Recognition of a Magnetococcus Ig-like domain protein by a designed minibinder

The target was a bacterial Ig-like domain-containing protein from Magnetococcus, possibly a single domain of it, and the binder was a miniprotein of 66 residues. All structures and effects on binding described here were computed, not measured.

Target sequence: MSNCIDGTLGVNFTKRASRPDFQLGHTVRGNENTLWIYVLAAEAVATGSCTVNTTTYALTDAAGNHTAEAAFAAGEYGWVKQSAGLTV

Starting design: MRTEEEIEKIIEEIIKEMAGTPPAAPAAFLKIFLARGMPKEARRRLVERAPPANKPELEALMKELE

Predicted structure:
């Protein structure tokens, strides 16, 4: 089984978990200067565009400034990618 | 670290998101609330202000936390 490991040794940006592996709001950089943020899904979220609440770090399925590269069930923690165009 | 103003703001945002998210998963919102480091006294405030449809599940989840 191949896992996507990007930017930080051992970080799998498509992993979903029912218990947190990181603090909500934690950010890491991936390959190609991508930026990822750890969130908790408030509802089921499909792959694709999604919205992160910057006060609570709740993830919702509404189209927004982030991308889920794997689906979330409600109550799952995981990573979402900030939309392209961010330069650090 | 948490002032009353900060506690109120976080509660308001959670309630707004529960109300705006069709059939919200109250367990997920409770996890979000707890992950923000909210005091135990604020738990009742969250339940009192929750959308009526979500209150029974939130109450049951709060009972589990005891």
């Amino acid at each position: 089984m191949s896992n996507c490991i990007d930017g930080t040794l051992g970080v799998n940006f498509t992993k979903r978990a029912s218990r947190p592996d990181f603090q909500l709001g934690h950010t890491v950089r991936g390959n190609e200067n991508t930026l990822w943020i750890y969130v908790l899904a408030a509802e089921a979220v499909a792959t694709g565009s999604c919205t992160v609440n910057t006060t609570t770090y709740a993830l919702t399925d509404a189209a927004g400034n982030h991308t889920a590269e794997a689906a979330f069930a409600a109550g799952e923690y995981g990573w979402v990618k900030q939309s392209a165009g961010l330069t650090v | 670290m948490r002032t009353e103003e900060e506690i109120e703001k976080i509660i308001e945002e959670i309630i707004k998101e529960m109300a705006g998210t069709p059939p919200a998963a109250p367990a997920a919102f409770l996890k979000i609330f707890l992950a923000r480091g909210m005091p135990k006294e604020a738990r009742r405030r969250l339940v009192e202000r929750a959308p009526p449809a979500n209150k029974p599940e939130l109450e049951a989840l709060m009972k589990e936390l005891e």

The starting design lay with two helices against a patch of target strands and loops. From helix 1, E13 and E17 hydrogen-bonded to target N53, with E13 also resting on target T55, while T21 in the following loop met target E43. From helix 2, A28 and F29 leaned on target A42, I32 covered target L40, T56 and A58, and A35 touched target L24. On the same helix, K31 lay across target L40 and hydrogen-bonded to the backbone of target S18 and G75, while R36 lay against target T56 and bonded to the backbone of target T55. Each candidate was made from the best design so far and compared with it.

1. A25->N + A28->I likely left complex formation unaffected, according to the prediction. In the binder's loop, A25 had grazed target A42 and A74, whereas asparagine found no lasting partner. Isoleucine at position 28 reached beyond target A42 to A74 and G75, and binder R36 picked up target Y57. Covering more surface brought no evident benefit in this pairing, and the starting design was retained.

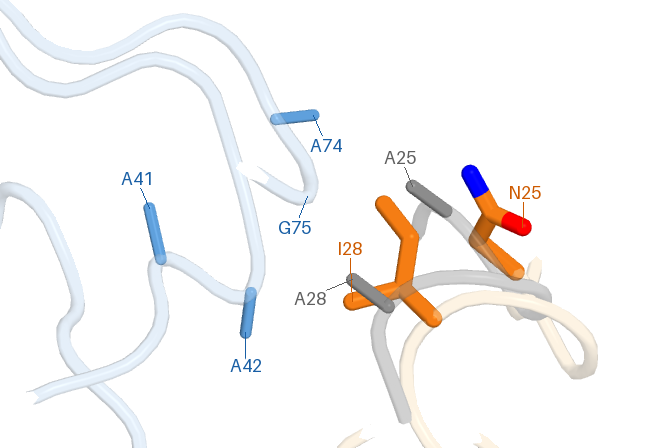
A28->I and A25->N beside target A41, A42, A74 and G75, with old side chains in gray, new ones in orange and target residues in blue. Throughout, dashed lines are the polar contacts of just the one model drawn; the text counts only contacts that most of the models share.

2. In the A28->I + R36->N variant, predicted recognition of the target was improved over the starting design. I28 again spread across target A42, A74 and G75. At binder position 36, asparagine stayed against target T56 and hydrogen-bonded to its backbone, replacing the arginine's bond to target T55, which binder K9 now touched. A short amide can meet a backbone group with less loss of freedom than a long arginine, a plausible source of the gain, although it was not tested alone. Both changes were carried forward.

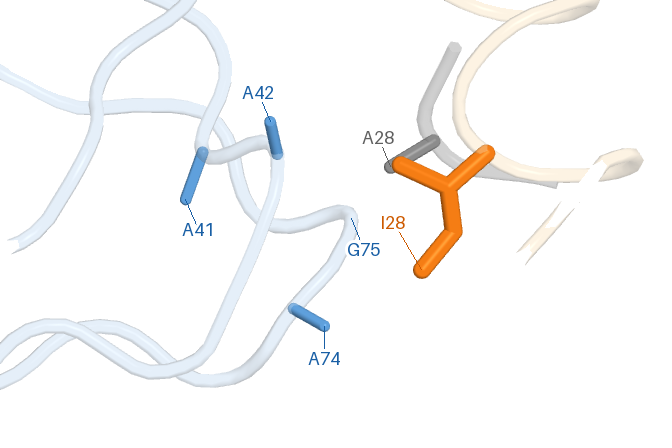
A28->I beside target A41, A42, A74 and G75.

3. I32->P seemed to diminish predicted affinity greatly. I32 had sat at the center of the helix 2 face, against target L40, A42 and A58, and the proline variant could not be placed reliably on the target. Proline lacks the backbone NH needed for helical hydrogen bonding, so it may have distorted the helix as well as removing a hydrophobic anchor. Isoleucine was kept.

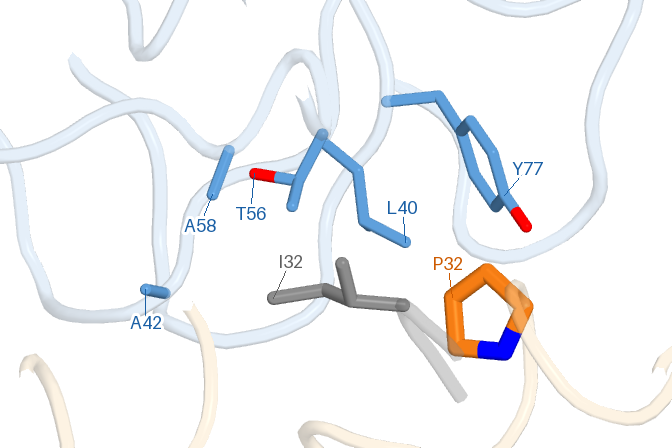
I32->P, with the variant laid onto the earlier design's pose, near target L40, A42, T56, A58 and Y77.

4. The M1->S + A25->N mutant looked like an improvement in modelled binding. Neither the binder's first residue nor its loop position 25 held a persistent contact with the target, before or after. The contacts therefore did not explain the gain, and it could not be assigned to either change. This candidate became the best design so far.

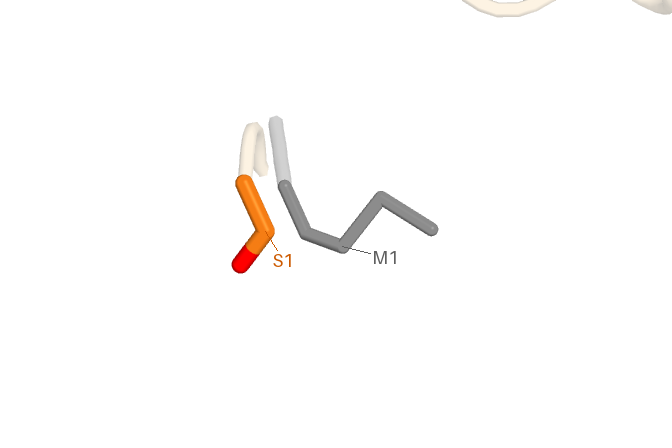
M1->S at the binder's amino terminus, with no target residue near enough to be drawn.

5. Modelling suggested that, upon K9->R + T21->V, the binder retained about the same affinity for the target. Arginine in helix 1 rested on target T55 as lysine had, one long cationic side chain standing in for another. In the loop, V21 met target E43, where T21 had by now no stable contact. A nonpolar group beside an acidic residue may offer little, and neither change was adopted.

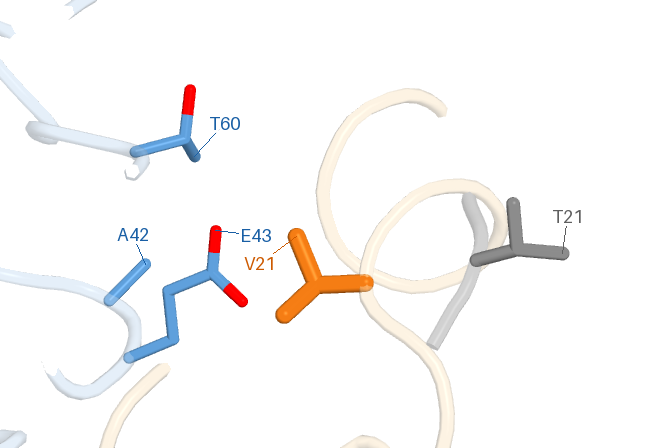
T21->V, with the old binder laid onto the new pose, near target A42, E43 and T60.

6. E13->R + I32->A likely disfavored complex formation, and by a wide computed margin. Binder E13 had bonded to target N53 and lain on T55, while binder I32 had covered target L40, A42 and A58. With both replaced, no dependable arrangement of the complex emerged. The charge reversal on helix 1, the loss of nonpolar bulk on helix 2, or both could have been responsible. The candidate was set aside.

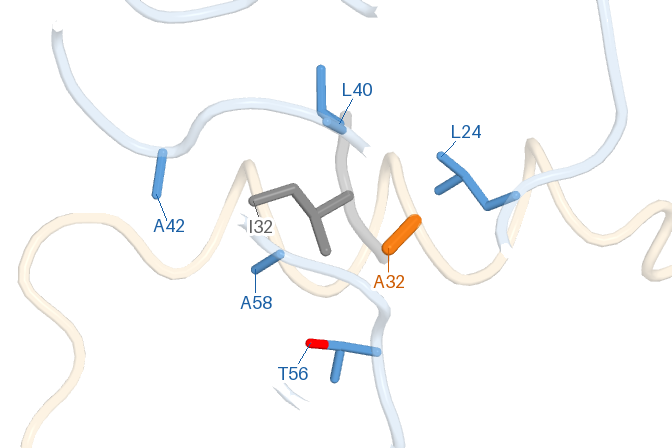
I32->A among target L24, L40, A42, T56 and A58.

7. In the E17->A + N36->R variant, predicted recognition was far poorer than in the best design so far. Binder E17 had only brushed target N53 and T60, and alanine made no lasting contact. The restored R36 lay against target L24, T56 and Y57, but its hydrogen bond moved from the backbone of T56 back to that of T55. The result was consistent with a preference for asparagine at position 36, though removing the carboxylate at 17 may also have been costly. Neither change was kept.

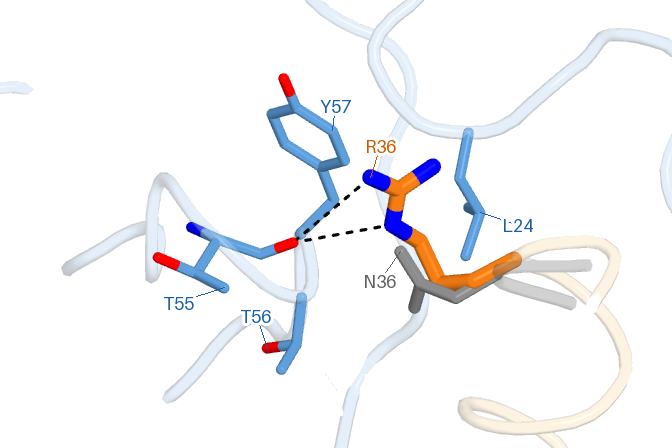
N36->R beside target L24, T55, T56 and Y57.

8. K31->A + A35->K appeared to lower the computed affinity. Alanine at 31 gave up the hydrogen bonds to the backbone of target S18 and G75 and scarcely reached target L40 and Y77, on which the lysine had lain. K35, a turn along helix 2, added target P20 to the existing contact with L24, while binder I28 and I32 both lost target A42. A lysine at this new position apparently could not replace one that reached the target's backbone, and the pair was discarded.

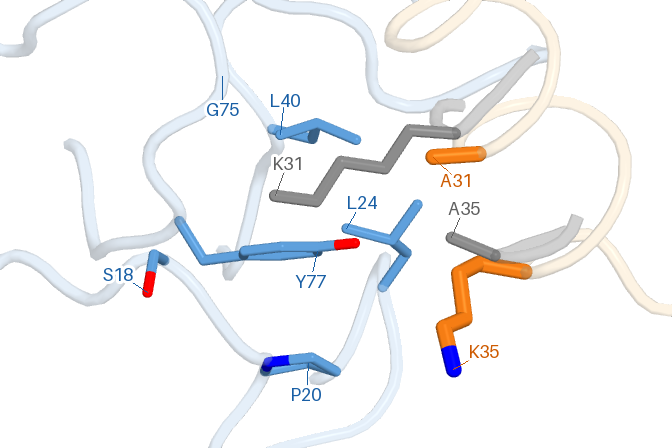
K31->A and A35->K with target S18, P20, L24, L40, G75 and Y77.

9. The M38->V + E66->Q mutant looked like a step backward in predicted binding. Both binder positions lay in loop regions, the second at the end of the chain, and neither engaged the target steadily in either form. An effect on the binder's own fold or net charge was conceivable, but the contacts offered no explanation. M38 and E66 stayed.

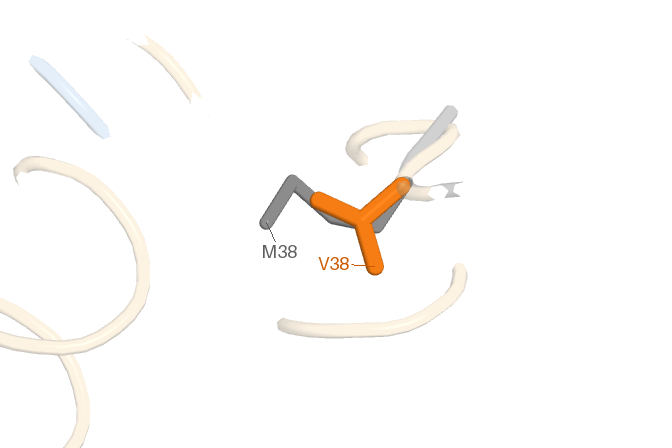
M38->V in a binder loop, with no target residue close enough to be shown.

10. Modelling suggested that, upon E17->D, the binder gained affinity for the target. Where glutamate had merely skimmed target N53 and T60, aspartate formed a hydrogen bond to N53, although binder I14 eased away from target T56. The charge was unchanged and the side chain one methylene shorter, so the gain probably came from better placement of a less flexible carboxylate. D17 was carried forward.

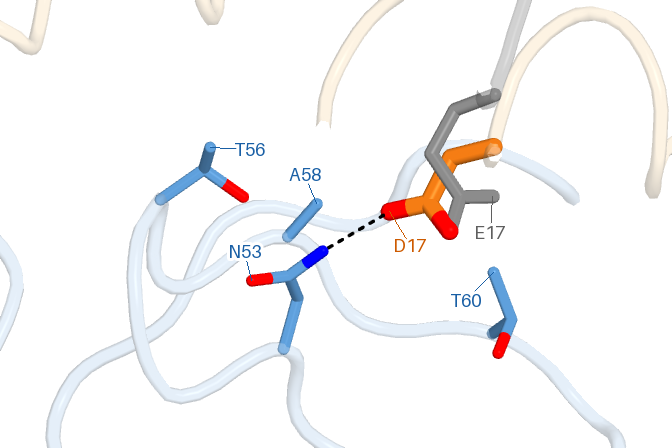
E17->D near target N53, T56, A58 and T60.

11. I28->A likely favored complex formation, as modelled. The return to alanine kept the contact with target A42 and gave up those with A74 and G75. Binder K31 now settled against target G75, while binder A35 lost target L24. The smaller residue may have left room for the lysine to seat itself. This single change also suggested that N36, more than I28, had driven the gain in candidate 2. The alanine variant became the best design so far.

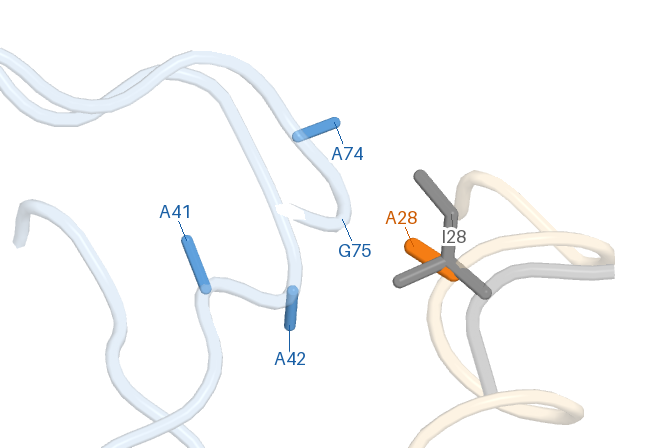
I28->A beside target A41, A42, A74 and G75.

12. In the E13->L variant, computed recognition of the target was poorer than in the best design so far. Leucine still lay on target T55 but could not hydrogen-bond to target N53, and binder T21 lost a contact it had acquired with target T60. Nonpolar contact alone was apparently not enough at this position of helix 1, and glutamate was retained.

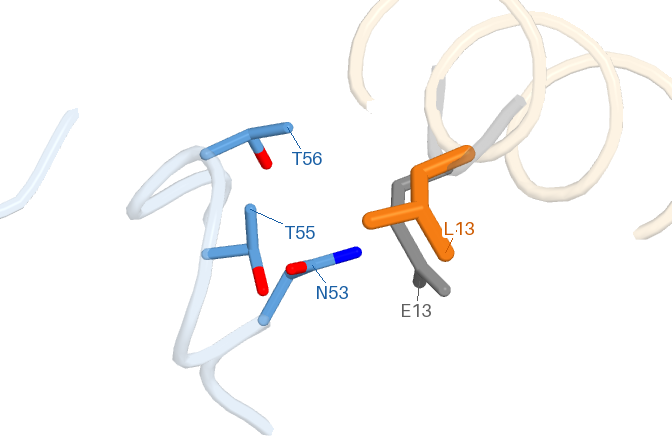
E13->L beside target N53, T55 and T56.

13. N25->W seemed to diminish the expected affinity. Asparagine in the binder's loop had only glanced off target A42 and A74, whereas tryptophan pressed on target E43 and A74. Binder A28 also gained target A74, but T21 parted from target T60. A bulky ring beside an acidic residue may have displaced the loop at a cost that the added surface did not repay. N25 was kept.

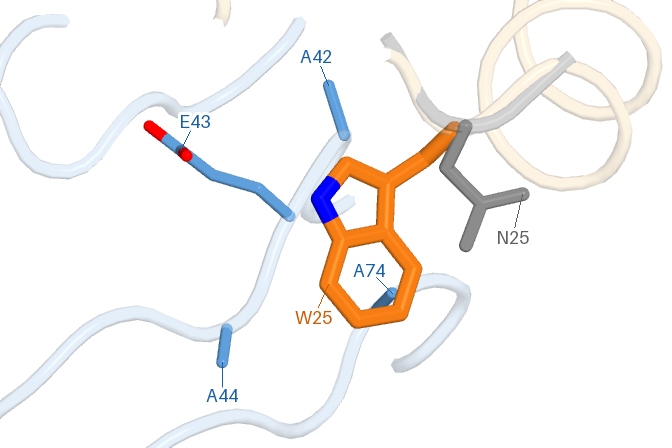
N25->W near target A42, E43, A44 and A74.

14. The F29->L + K31->I mutant looked like a large step backward in the calculations. Leucine preserved the phenylalanine's contact with target A42. Isoleucine at 31 held only target L40, losing the bonds to the backbone of target S18 and G75 and the packing against G75 and Y77. Elsewhere, binder I14 met target T56, binder A24 met target A42, and the backbone of binder N25 bonded to that of A42, while D17 lost target N53 and T21 lost target T60. Removal of the lysine's amino group was the likeliest cause, in keeping with candidate 8, though neither candidate isolated it. Both changes were dropped.

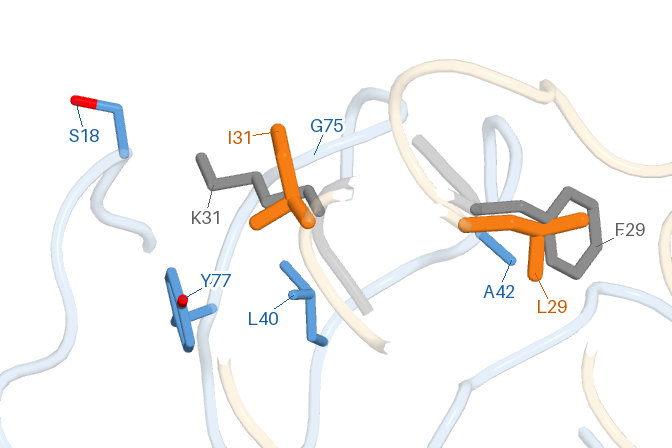
K31->I and F29->L with target S18, L40, A42, G75 and Y77.

15. Modelling suggested that, upon A28->M + K31->R, the binder lost much of its affinity for the target. Methionine extended from target A42 over A74 and G75, as isoleucine once had. Arginine kept the bonds to the backbone of target S18 and G75 and still lay on L40 and G75, but no longer on Y77. Binder I14 gained target T56, and T21 lost target T60. Two enlarged neighbors may have crowded each other around target G75, although their separate effects were unknown. A28 and K31 remained.

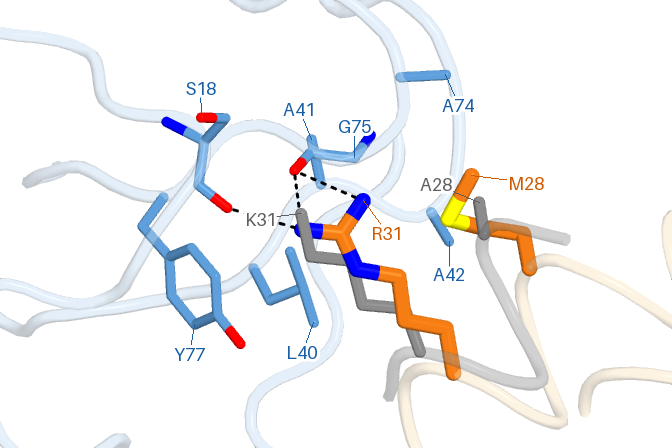
K31->R and A28->M with target S18, L40, A41, A42, A74, G75 and Y77.

16. I14->Y was predicted to disfavor complex formation strongly. I14, on helix 1, had made only marginal contact with target T56, yet the tyrosine variant had no well-defined position on the target. So slight a contact could hardly account for the loss. The large ring may instead have failed to fit between the binder's helices or against the target, and the change was rejected.

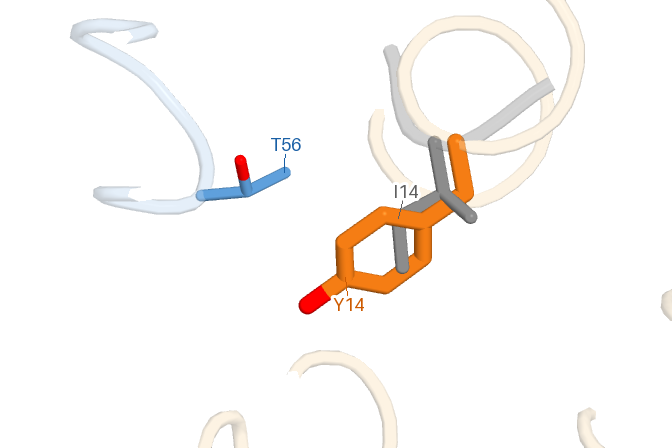
I14->Y near target T56.

The best design overall was candidate 11, whose predicted binding was far better than that of the starting design. It carried M1->S + E17->D + A25->N + R36->N, position 28 having returned to alanine, and its interface was modelled with confidence.

Final design: SRTEEEIEKIIEEIIKDMAGTPPANPAAFLKIFLANGMPKEARRRLVERAPPANKPELEALMKELE

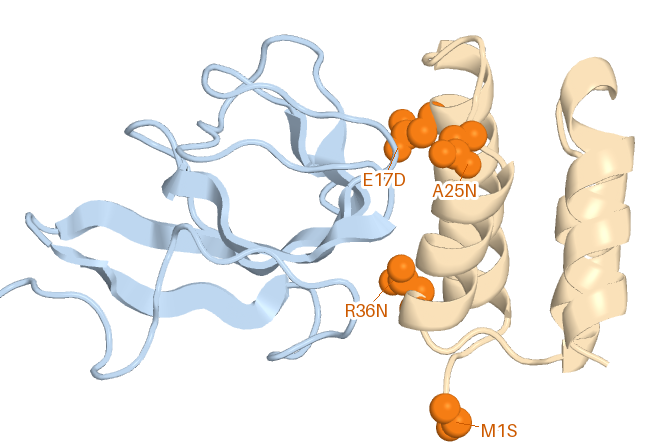
The whole final complex, with the target in pale blue, the binder in pale orange and the side chains that differ from the start as orange spheres.

For this target, the predictions favored a compact nonpolar center flanked by well-placed hydrogen bonds. On binder helix 2, that meant a branched hydrophobic residue at 32 over target L40, A42 and A58, with F29 and a small residue at 28 against target A42. To one side, lysine at 31 reached the backbone of target S18 and G75 while lying along L40, G75 and Y77, and every candidate that replaced it fared worse, though always with a second change. To the other, a short amide at 36 appeared to suit the backbone of target T56. On helix 1, the predictions favored glutamate at 13 and aspartate at 17, both bonded to target N53, while lysine or arginine at 9 seemed acceptable against target T55. Binder T21 rested on target T60, and S1 and N25 were favored as a pair for no visible reason.

The predictions argued against proline at binder position 32, large aromatic residues at 14 or 25, a nonpolar residue at 13 and added bulk at 28. They also disfavored, as pairs, arginine at 13 with alanine at 32, and valine at 38 with glutamine at 66. Larger side chains that simply touched more of the target were generally not rewarded, and the favored design was one that kept its hydrogen bonds to target N53 and the target's backbone.